# Side-chain swaps in a minibinder against a DUF222 protein

The target was a DUF222 domain-containing protein from Streptosporangiaceae.

Target sequence: MQGHASTRSWLRGGCGLDGGSAGRVLGLAVELVRLPVVAARFAEGSLSEGVVAAICAAVSGLSDEQVGVAEPILVGLADEAGPAEVARAGRFLREILDPGWAEKESEADHGRRFLRVRPTGSGGVEGEFRLPREAGARLRAWLDAYARPKVEGDERSLRVRNADALIALLDSKVTTELLVLVP

Starting minibinder sequence: PATLEELKRRIVEVLPKSSGPASDAGIKLFFAVQLLKQGKVDLAERLVDAAGGPVDEAKERKDPNYERYYRLHRELKAAVERARAEEEARR

Folding the sequences together gives this model.
């Protein structure tokens, strides 16, 4: 006794589809061979044809290993959301499986960096900035270490303590180089 | 702390209402949750990190769902750190 003689036979036996629908479902059957969870859910009627088509489109052209990672993720989304959300996730999945995605993401983060400064009426500066993830983490670590209240009863606000920590960093350019060696 | 199922549910709840950077953040965080469930902590961490930019952009654009994604992002960072600590403990 064969469990799954062929995907086409399984689909026709389970659905009773007309000729046009059967053609589309047979087109999906190639991908369903690699999607055992989706195939089982479709056969039992717990996933709609639209959702199944979106998942099959999302994994088209991926390696079998990539499909193994993708299937549980896409099924999990399908249980909680509709076909539109599955299609968006599928498009993102294809993007992140593109060679070089990690570098593209890092380059995009790096590209969003900026620093704008404006003089104030009293001769100082004000402004805003954005740092990439790694540089931002280093700044946060510096502030966590150096903007703490100095003693019990320190009444400076967090903003003021952060500013004082930044002033100290600017005052100690040599110390900044030494901080690579000593936290 | 929120379980992975709770985090997944909260992401899926807001994701259909999201567009632009908020949607990008939501998709990345959803993949991260699912990768954590598969035990793929390194990949999940990279996706949580990559969601930071889109969350920041959602703030700049005053996206109505920014606060939800900000909190989800922080909670998933914590979940990644817990999963990594558990990996270390098993060694």
């Amino acid at each position: 006794m064969q469990g799954h003689a062929s995907t086409r036979s399984w689909l026709r036996g389970g659905c009773g589809l007309d000729g046009g629908s059967a053609g589309r479902v047979l087109g999906l059957a190639v991908e369903l061979v690699r999607l055992p969870v989706v195939a089982a859910r479709f056969a039992e009627g717990s996933l709609s044809e639209g959702v199944v088509a979106a998942i099959c489109a999302a994994v088209s052209g991926l390696s079998d290993e990539q499909v193994g990672v993708a299937e549980p993720i896409l099924v999990g989304l399908a249980d909680e959301a509709g076909p539109a959300e599955v299609a968006r996730a599928g498009r993102f999945l294809r993007e992140i499986l593109d060679p070089g995605w990690a570098e593209k993401e890092s380059e995009a983060d790096h590209g969003r960096r900026f620093l704008r400064v404006r003089p104030t009426g009293s001769g100082g500066v004000e402004g805003e900035f954005r740092l990439p993830r790694e540089a931002g983490a280093r700044l946060r670590a510096w502030l966590d270490a150096y903007a703490r209240p100095k003693v019990e009863g320190d009444e400076r606000s967090l903003r003021v303590r952060n500013a004082d920590a930044l002033i100290a960093l600017l005052d100690s350019k040599v110390t900044t180089e030494l901080l690579v060696l000593v936290p | 702390p929120a379980t992975l199922e709770e985090l997944k549910r909260r992401i899926v709840e807001v994701l259909p209402k999201s567009s632009g950077p908020a949607s990008d953040a939501g998709i990345k965080l959803f993949f991260a949750v699912q990768l954590l469930k598969q035990g793929k902590v390194d990949l999940a961490e990279r996706l949580v990190d990559a969601a930071g930019g889109p969350v920041d952009e959602a703030k700049e654009r005053k996206d109505p769902n920014y606060e939800r994604y900000y909190r989800l992002h922080r909670e998933l960072k914590a979940a990644v750190e817990r999963a990594r600590a558990e990996e270390e403990a098993r060694r």

All structures and binding effects described here were computed, not measured.

## Helix 2 and its surroundings

The first variant, p.Pro16Asp/p.Phe31Lys/p.Leu35Ile, was predicted to destabilize the complex. On binder helix 2, Phe31 had nestled among target Ile73, Ala89, Phe92 and Leu93, and Leu35 against Ile73; Pro16 on helix 1 had grazed target Glu85. The variant could not be placed reliably. Putting charged lysine in a hydrophobic patch was a plausible cause, though no swap was tested alone. The starting design remained the template, the best design so far.

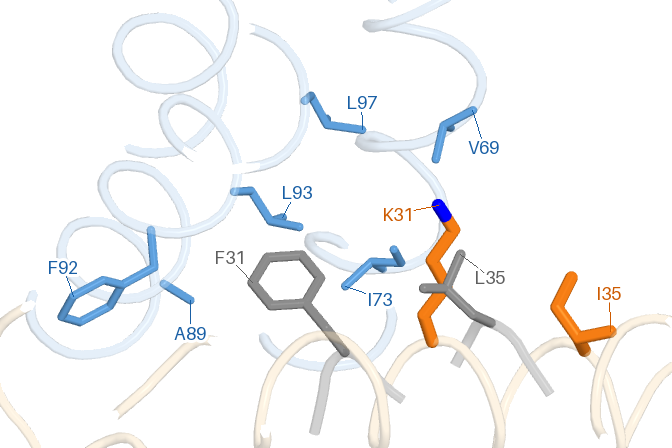
The p.Phe31Lys/p.Leu35Ile swaps near target Ile73, Phe92 and Leu93, with old side chains gray, new ones orange and target residues blue. Throughout, dashed lines are the polar contacts of just the one model drawn; the description keeps to bonds found in a majority of the models.

For p.Lys28Leu, the predicted effect was neutral. Either side chain rested on target Phe92, presumably because lysine's hydrocarbon stem can serve much as leucine does. New contacts from binder Asp24 to target Phe92 and binder Phe31 to target Leu74 brought no net benefit, and Lys28 stayed.

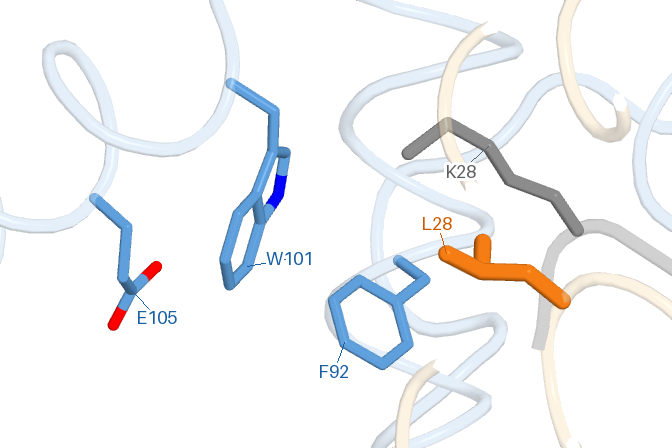
The p.Lys28Leu swap beside target Phe92.

The swap p.Phe30Met had a negative predicted effect and was discarded. The binder's ring had covered target Ile73, Gly76 and Leu77, whereas methionine gave no dependable binding geometry. Glycine leaves a flat spot on a helix, which may suit a ring better than a flexible chain.

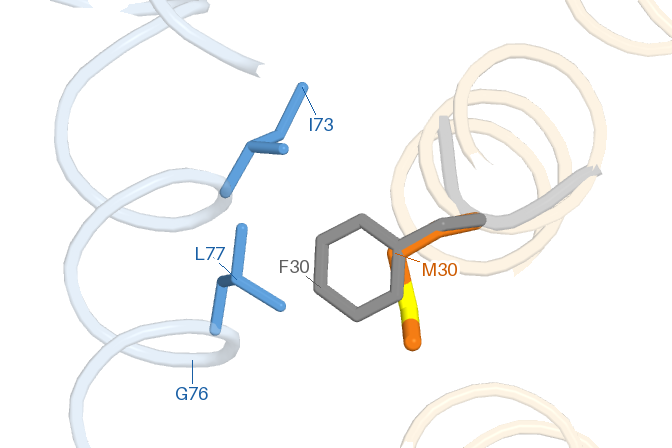
The p.Phe30Met variant laid onto the earlier pose, with target Ile73, Gly76 and Leu77.

Shortening an amide with p.Gln38Asn was predicted to destabilize the complex, so Gln38 stayed. It had hydrogen-bonded to the backbone of target Val69. Asparagine, one methylene shorter, perhaps could not reach, but the variant's placement was too uncertain to tell.

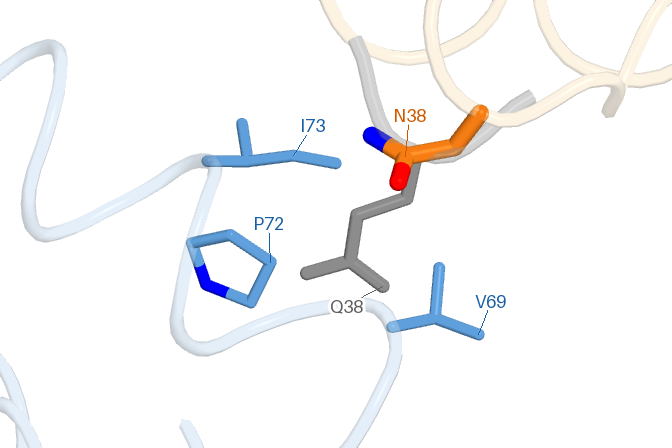
The p.Gln38Asn swap near target Val69, Pro72 and Ile73.

## The flanking helices and the central patch

On binder helix 3, p.Ala50Tyr was predicted to stabilize the complex. Alanine had only brushed target Glu105, while tyrosine lay against both Glu105 and Trp101. The larger side chain probably bridged a gap at the interface edge. This variant became the template.

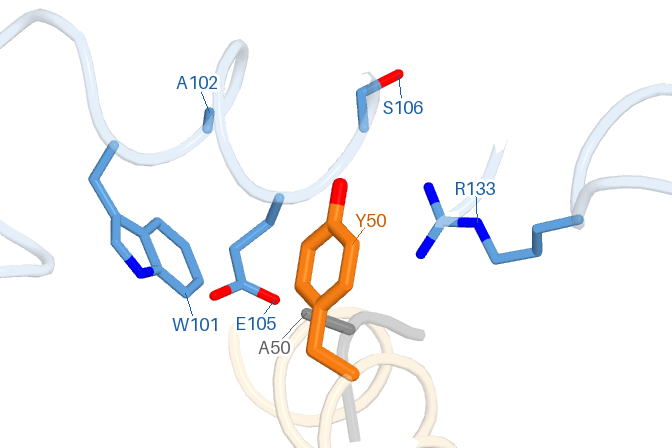
The p.Ala50Tyr swap with target Trp101 and Glu105.

On helix 1, p.Leu15Lys left predicted stability about the same and was not kept. Leucine had leaned on target Glu85; lysine made only glancing contact with target Glu80. A positive charge near these acidic residues was apparently not enough to help.

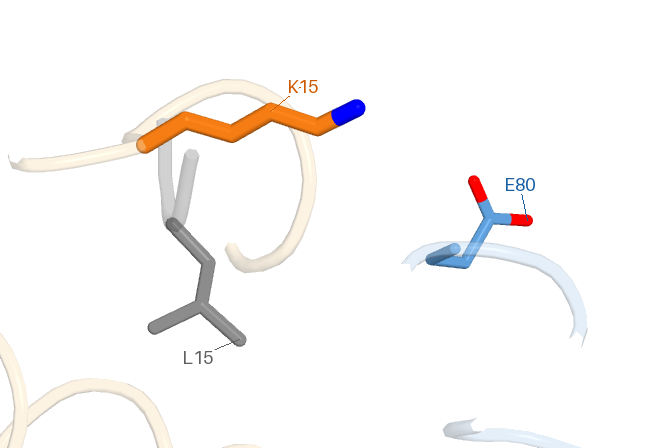
The p.Leu15Lys swap near target Glu80, with the old binder laid onto the new pose.

The predicted effect of p.Phe31Trp/p.Arg46Ser/p.Leu47Ala was positive, and all three swaps entered the template. Binder Trp31 kept the contacts with target Ile73, Ala89, Leu93 and Ile96, gave up Phe92, reached Ala70 and Leu74, and hydrogen-bonded to the backbone of Ala89. On helix 3, Ser46 lost arginine's faint contact with target Arg133, and Ala47 skimmed target Ile96 where leucine had pressed on Phe92. Binder Ile27 and Leu43 gained contact with target Glu85 and Leu97, respectively, while binder Tyr50 left target Glu105. Tryptophan's broader ring and NH donor offered an attractive explanation, but its contribution could not be separated from the others.

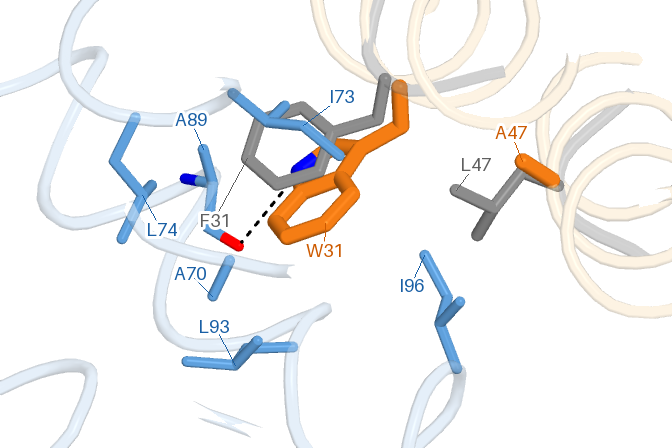
The p.Phe31Trp/p.Leu47Ala swaps with target Ile73, Leu74, Ala89 and Ile96, the old binder laid onto the new pose.

Next, p.Val12Ala/p.Ser23Phe/p.Asp24Asn was predicted to destabilize the complex strongly and was dropped. Binder Ala12 still met target Glu80, but much changed around target Arg88. Binder Ser23's hydrogen bond to it gave way to phenylalanine packing against it and target Glu85. Binder Asp24's salt bridge became a hydrogen bond from neutral asparagine, which also touched target Phe92, and binder Ile27 lost contact with the arginine. Weaker polar pairing with Arg88 was a likely cause, although no single swap could be blamed.

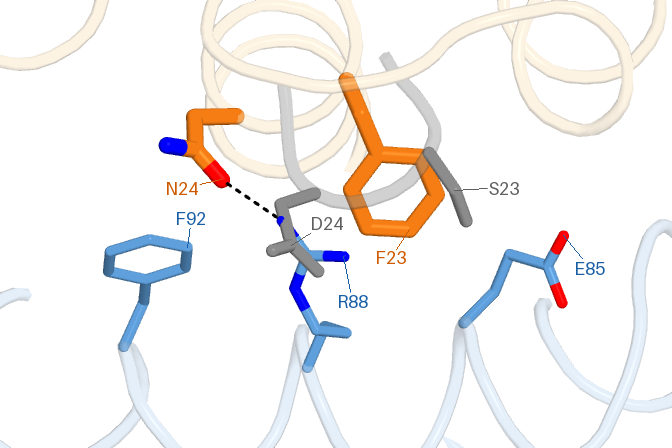
The p.Ser23Phe/p.Asp24Asn swaps with target Glu85, Arg88 and Phe92.

With p.Tyr50Ser, the predicted effect was negligible. In this template, binder Tyr50 only grazed target Glu95, as did serine. The ring's earlier advantage seemed to have depended on its surroundings, which had since changed. Tyr50 was retained.

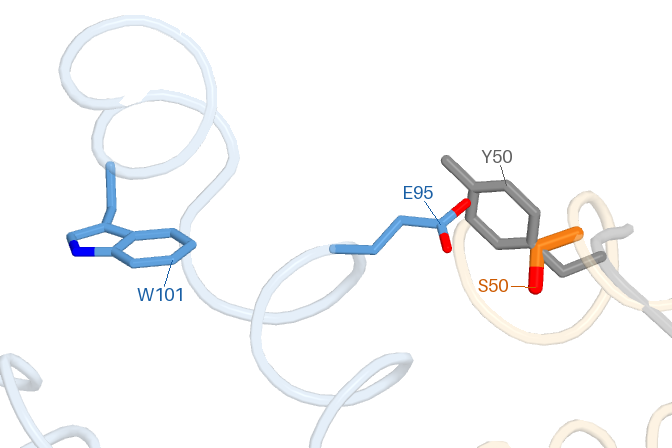
The p.Tyr50Ser swap near target Glu95 and Trp101.

## Around target Ile73

The variant p.Phe30Leu had a strongly negative predicted effect and was set aside. Without the binder's ring over target Ile73, Gly76 and Leu77, no convincing arrangement of the complex emerged. Together with the methionine result, this suggested that hydrophobicity alone was insufficient and that the flat aromatic shape mattered.

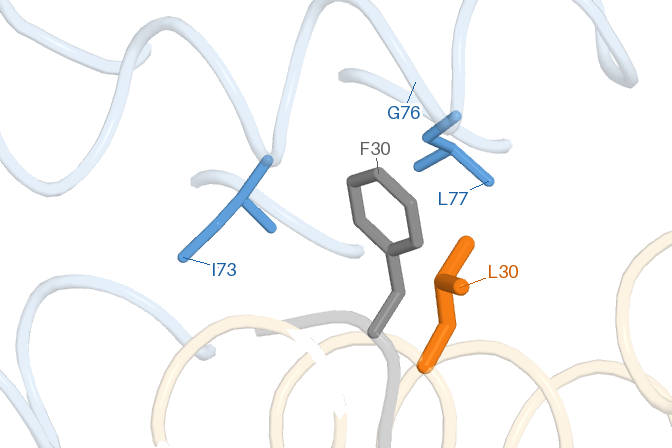
The p.Phe30Leu swap facing target Ile73, Gly76 and Leu77.

Shortening an amide with p.Gln34Asn was predicted to stabilize the complex, and Asn34 joined the template. Both side chains lay against target Ile73, so the contacts did not explain the gain.

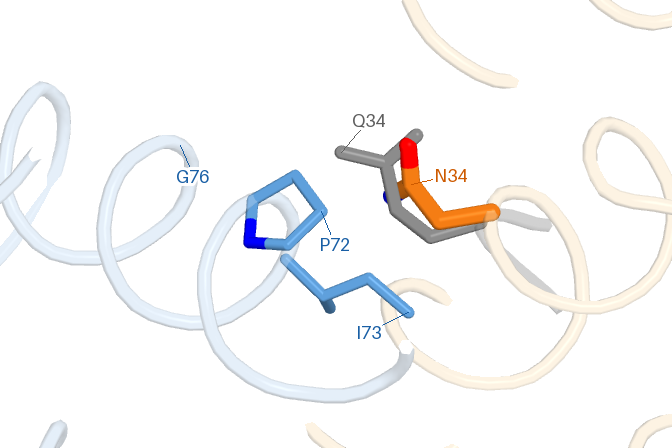
The p.Gln34Asn swap beside target Pro72, Ile73 and Gly76.

For p.Leu35Arg, the predicted effect was large and negative. Binder Leu35 had sat against target Ile73, and the arginine variant had no trustworthy placement. A long, charged side chain was probably costly beside this nonpolar surface. Leu35 stayed.

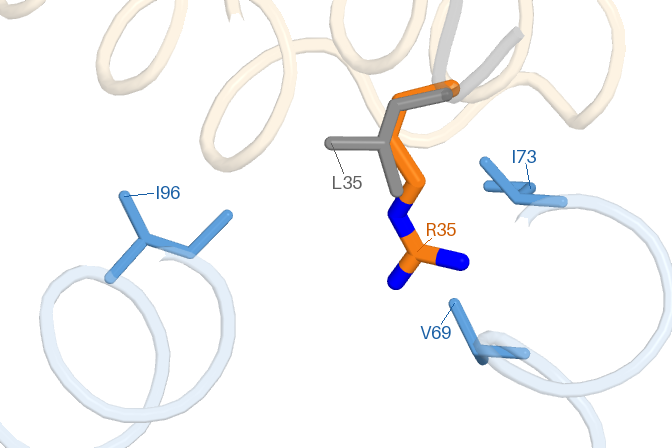
The p.Leu35Arg variant laid onto the earlier pose, with target Val69, Ile73 and Ile96.

The combination p.Pro16Val/p.Phe30Leu/p.Ala47Leu was predicted to destabilize the complex greatly and was rejected. In the template, Pro16 had brushed target Glu80, Phe30 had covered its usual patch, and Ala47 had rested on target Phe92. The new contacts could not be assigned with confidence. Since p.Phe30Leu had been very damaging alone, it may have accounted for the result.

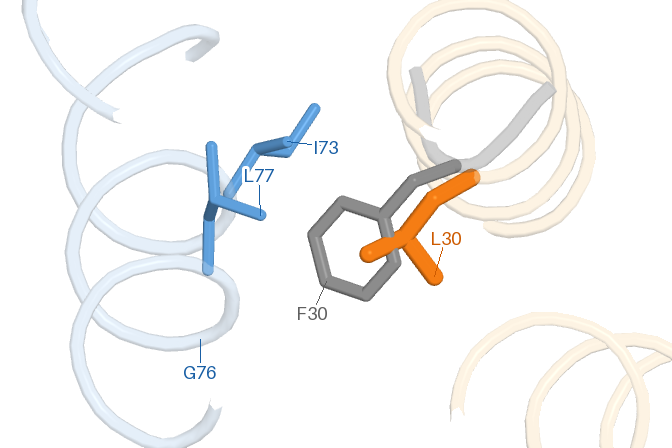
The p.Phe30Leu swap in this variant, laid onto the earlier pose near target Ile73, Gly76 and Leu77.

Exchanging amide for acid with p.Asn34Asp gave a negative predicted effect, so Asn34 remained. The two similarly shaped side chains both contacted target Ile73. The likely difference was charge, since partly shielding a carboxylate from water costs more than shielding an amide.

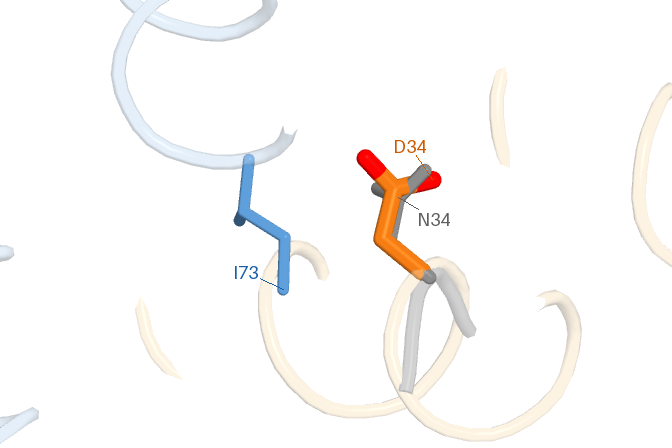
The p.Asn34Asp swap against target Ile73.

## Around target Phe92 and the helix 3 edge

The swap p.Ile27Leu was predicted to stabilize the complex and was carried into the template. On binder helix 2, isoleucine had contacted target Glu85, Arg88 and Ala89; leucine kept Arg88 and otherwise met Leu77 and Phe92. Moving the branch point outward apparently brought larger hydrophobic partners within reach, and leucine's greater helix preference may also have helped.

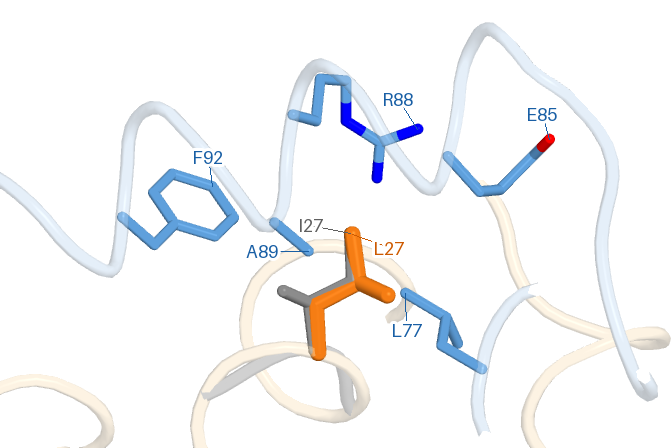
The p.Ile27Leu swap among target Leu77, Arg88 and Phe92, with the old binder laid onto the new pose.

Predicted stability was essentially unchanged by p.Gly53Pro, which was not adopted. Neither binder residue made lasting contact with the target, consistent with a position outside the interface.

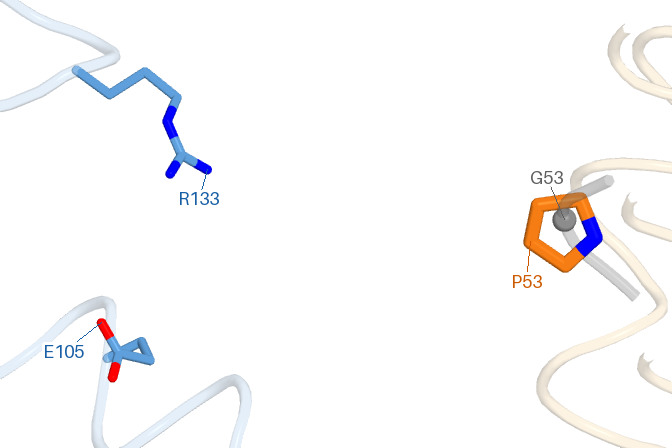
The p.Gly53Pro swap with target Glu105 and Arg133.

For p.Tyr50Leu, the predicted effect was neutral, and the template stood. Binder Tyr50 now lay against target Glu95, Ile96 and Trp101. Leucine preserved the contacts with Glu95 and Ile96, suggesting that reaching Trp101 added little in this setting.

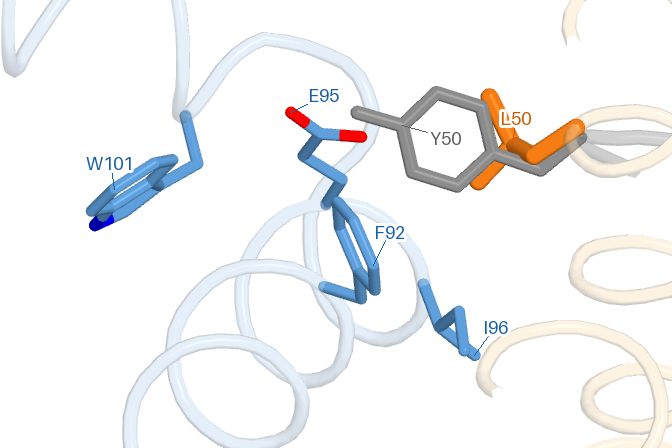
The p.Tyr50Leu swap near target Glu95, Ile96 and Trp101.

## The interface as a whole

The best design carried p.Ile27Leu/p.Phe31Trp/p.Gln34Asn/p.Arg46Ser/p.Leu47Ala/p.Ala50Tyr. Together these swaps were predicted to stabilize the complex greatly relative to the start, and the interface was modelled with confidence.

Final sequence: PATLEELKRRIVEVLPKSSGPASDAGLKLFWAVNLLKQGKVDLAESAVDYAGGPVDEAKERKDPNYERYYRLHRELKAAVERARAEEEARR

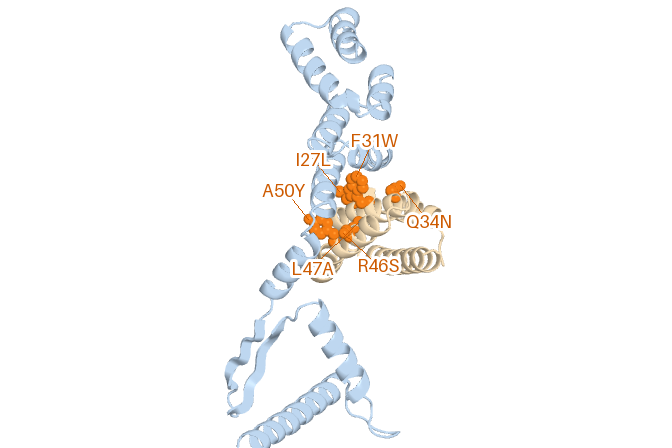
The final complex, with the target pale blue, the binder pale orange and side chains that differ from the start as orange spheres.

The predictions favored a hydrophobic face on binder helix 2: Leu27 reaching target Leu77 and Phe92, aromatic Phe30 over target Gly76, and Leu35 against target Ile73. At its center, Trp31 combined broad packing with a backbone hydrogen bond, although it was favored only as part of a set with small residues at binder positions 46 and 47.

Around that face, the predictions favored specific polar side chains on the binder: Ser23 and Asp24 paired with target Arg88, a short neutral amide at 34, and the longer glutamine at 38 reaching the backbone of target Val69. Tyrosine at binder position 50 helped at first but later proved replaceable, and positions 15, 28 and 53 tolerated the swaps tried. The changes to avoid were aliphatic replacements for Phe30, acid at 34, arginine at 35 and a shorter amide at 38, along with, on the weaker evidence of combined swaps, lysine at 31 and removal of the serine and aspartate facing target Arg88.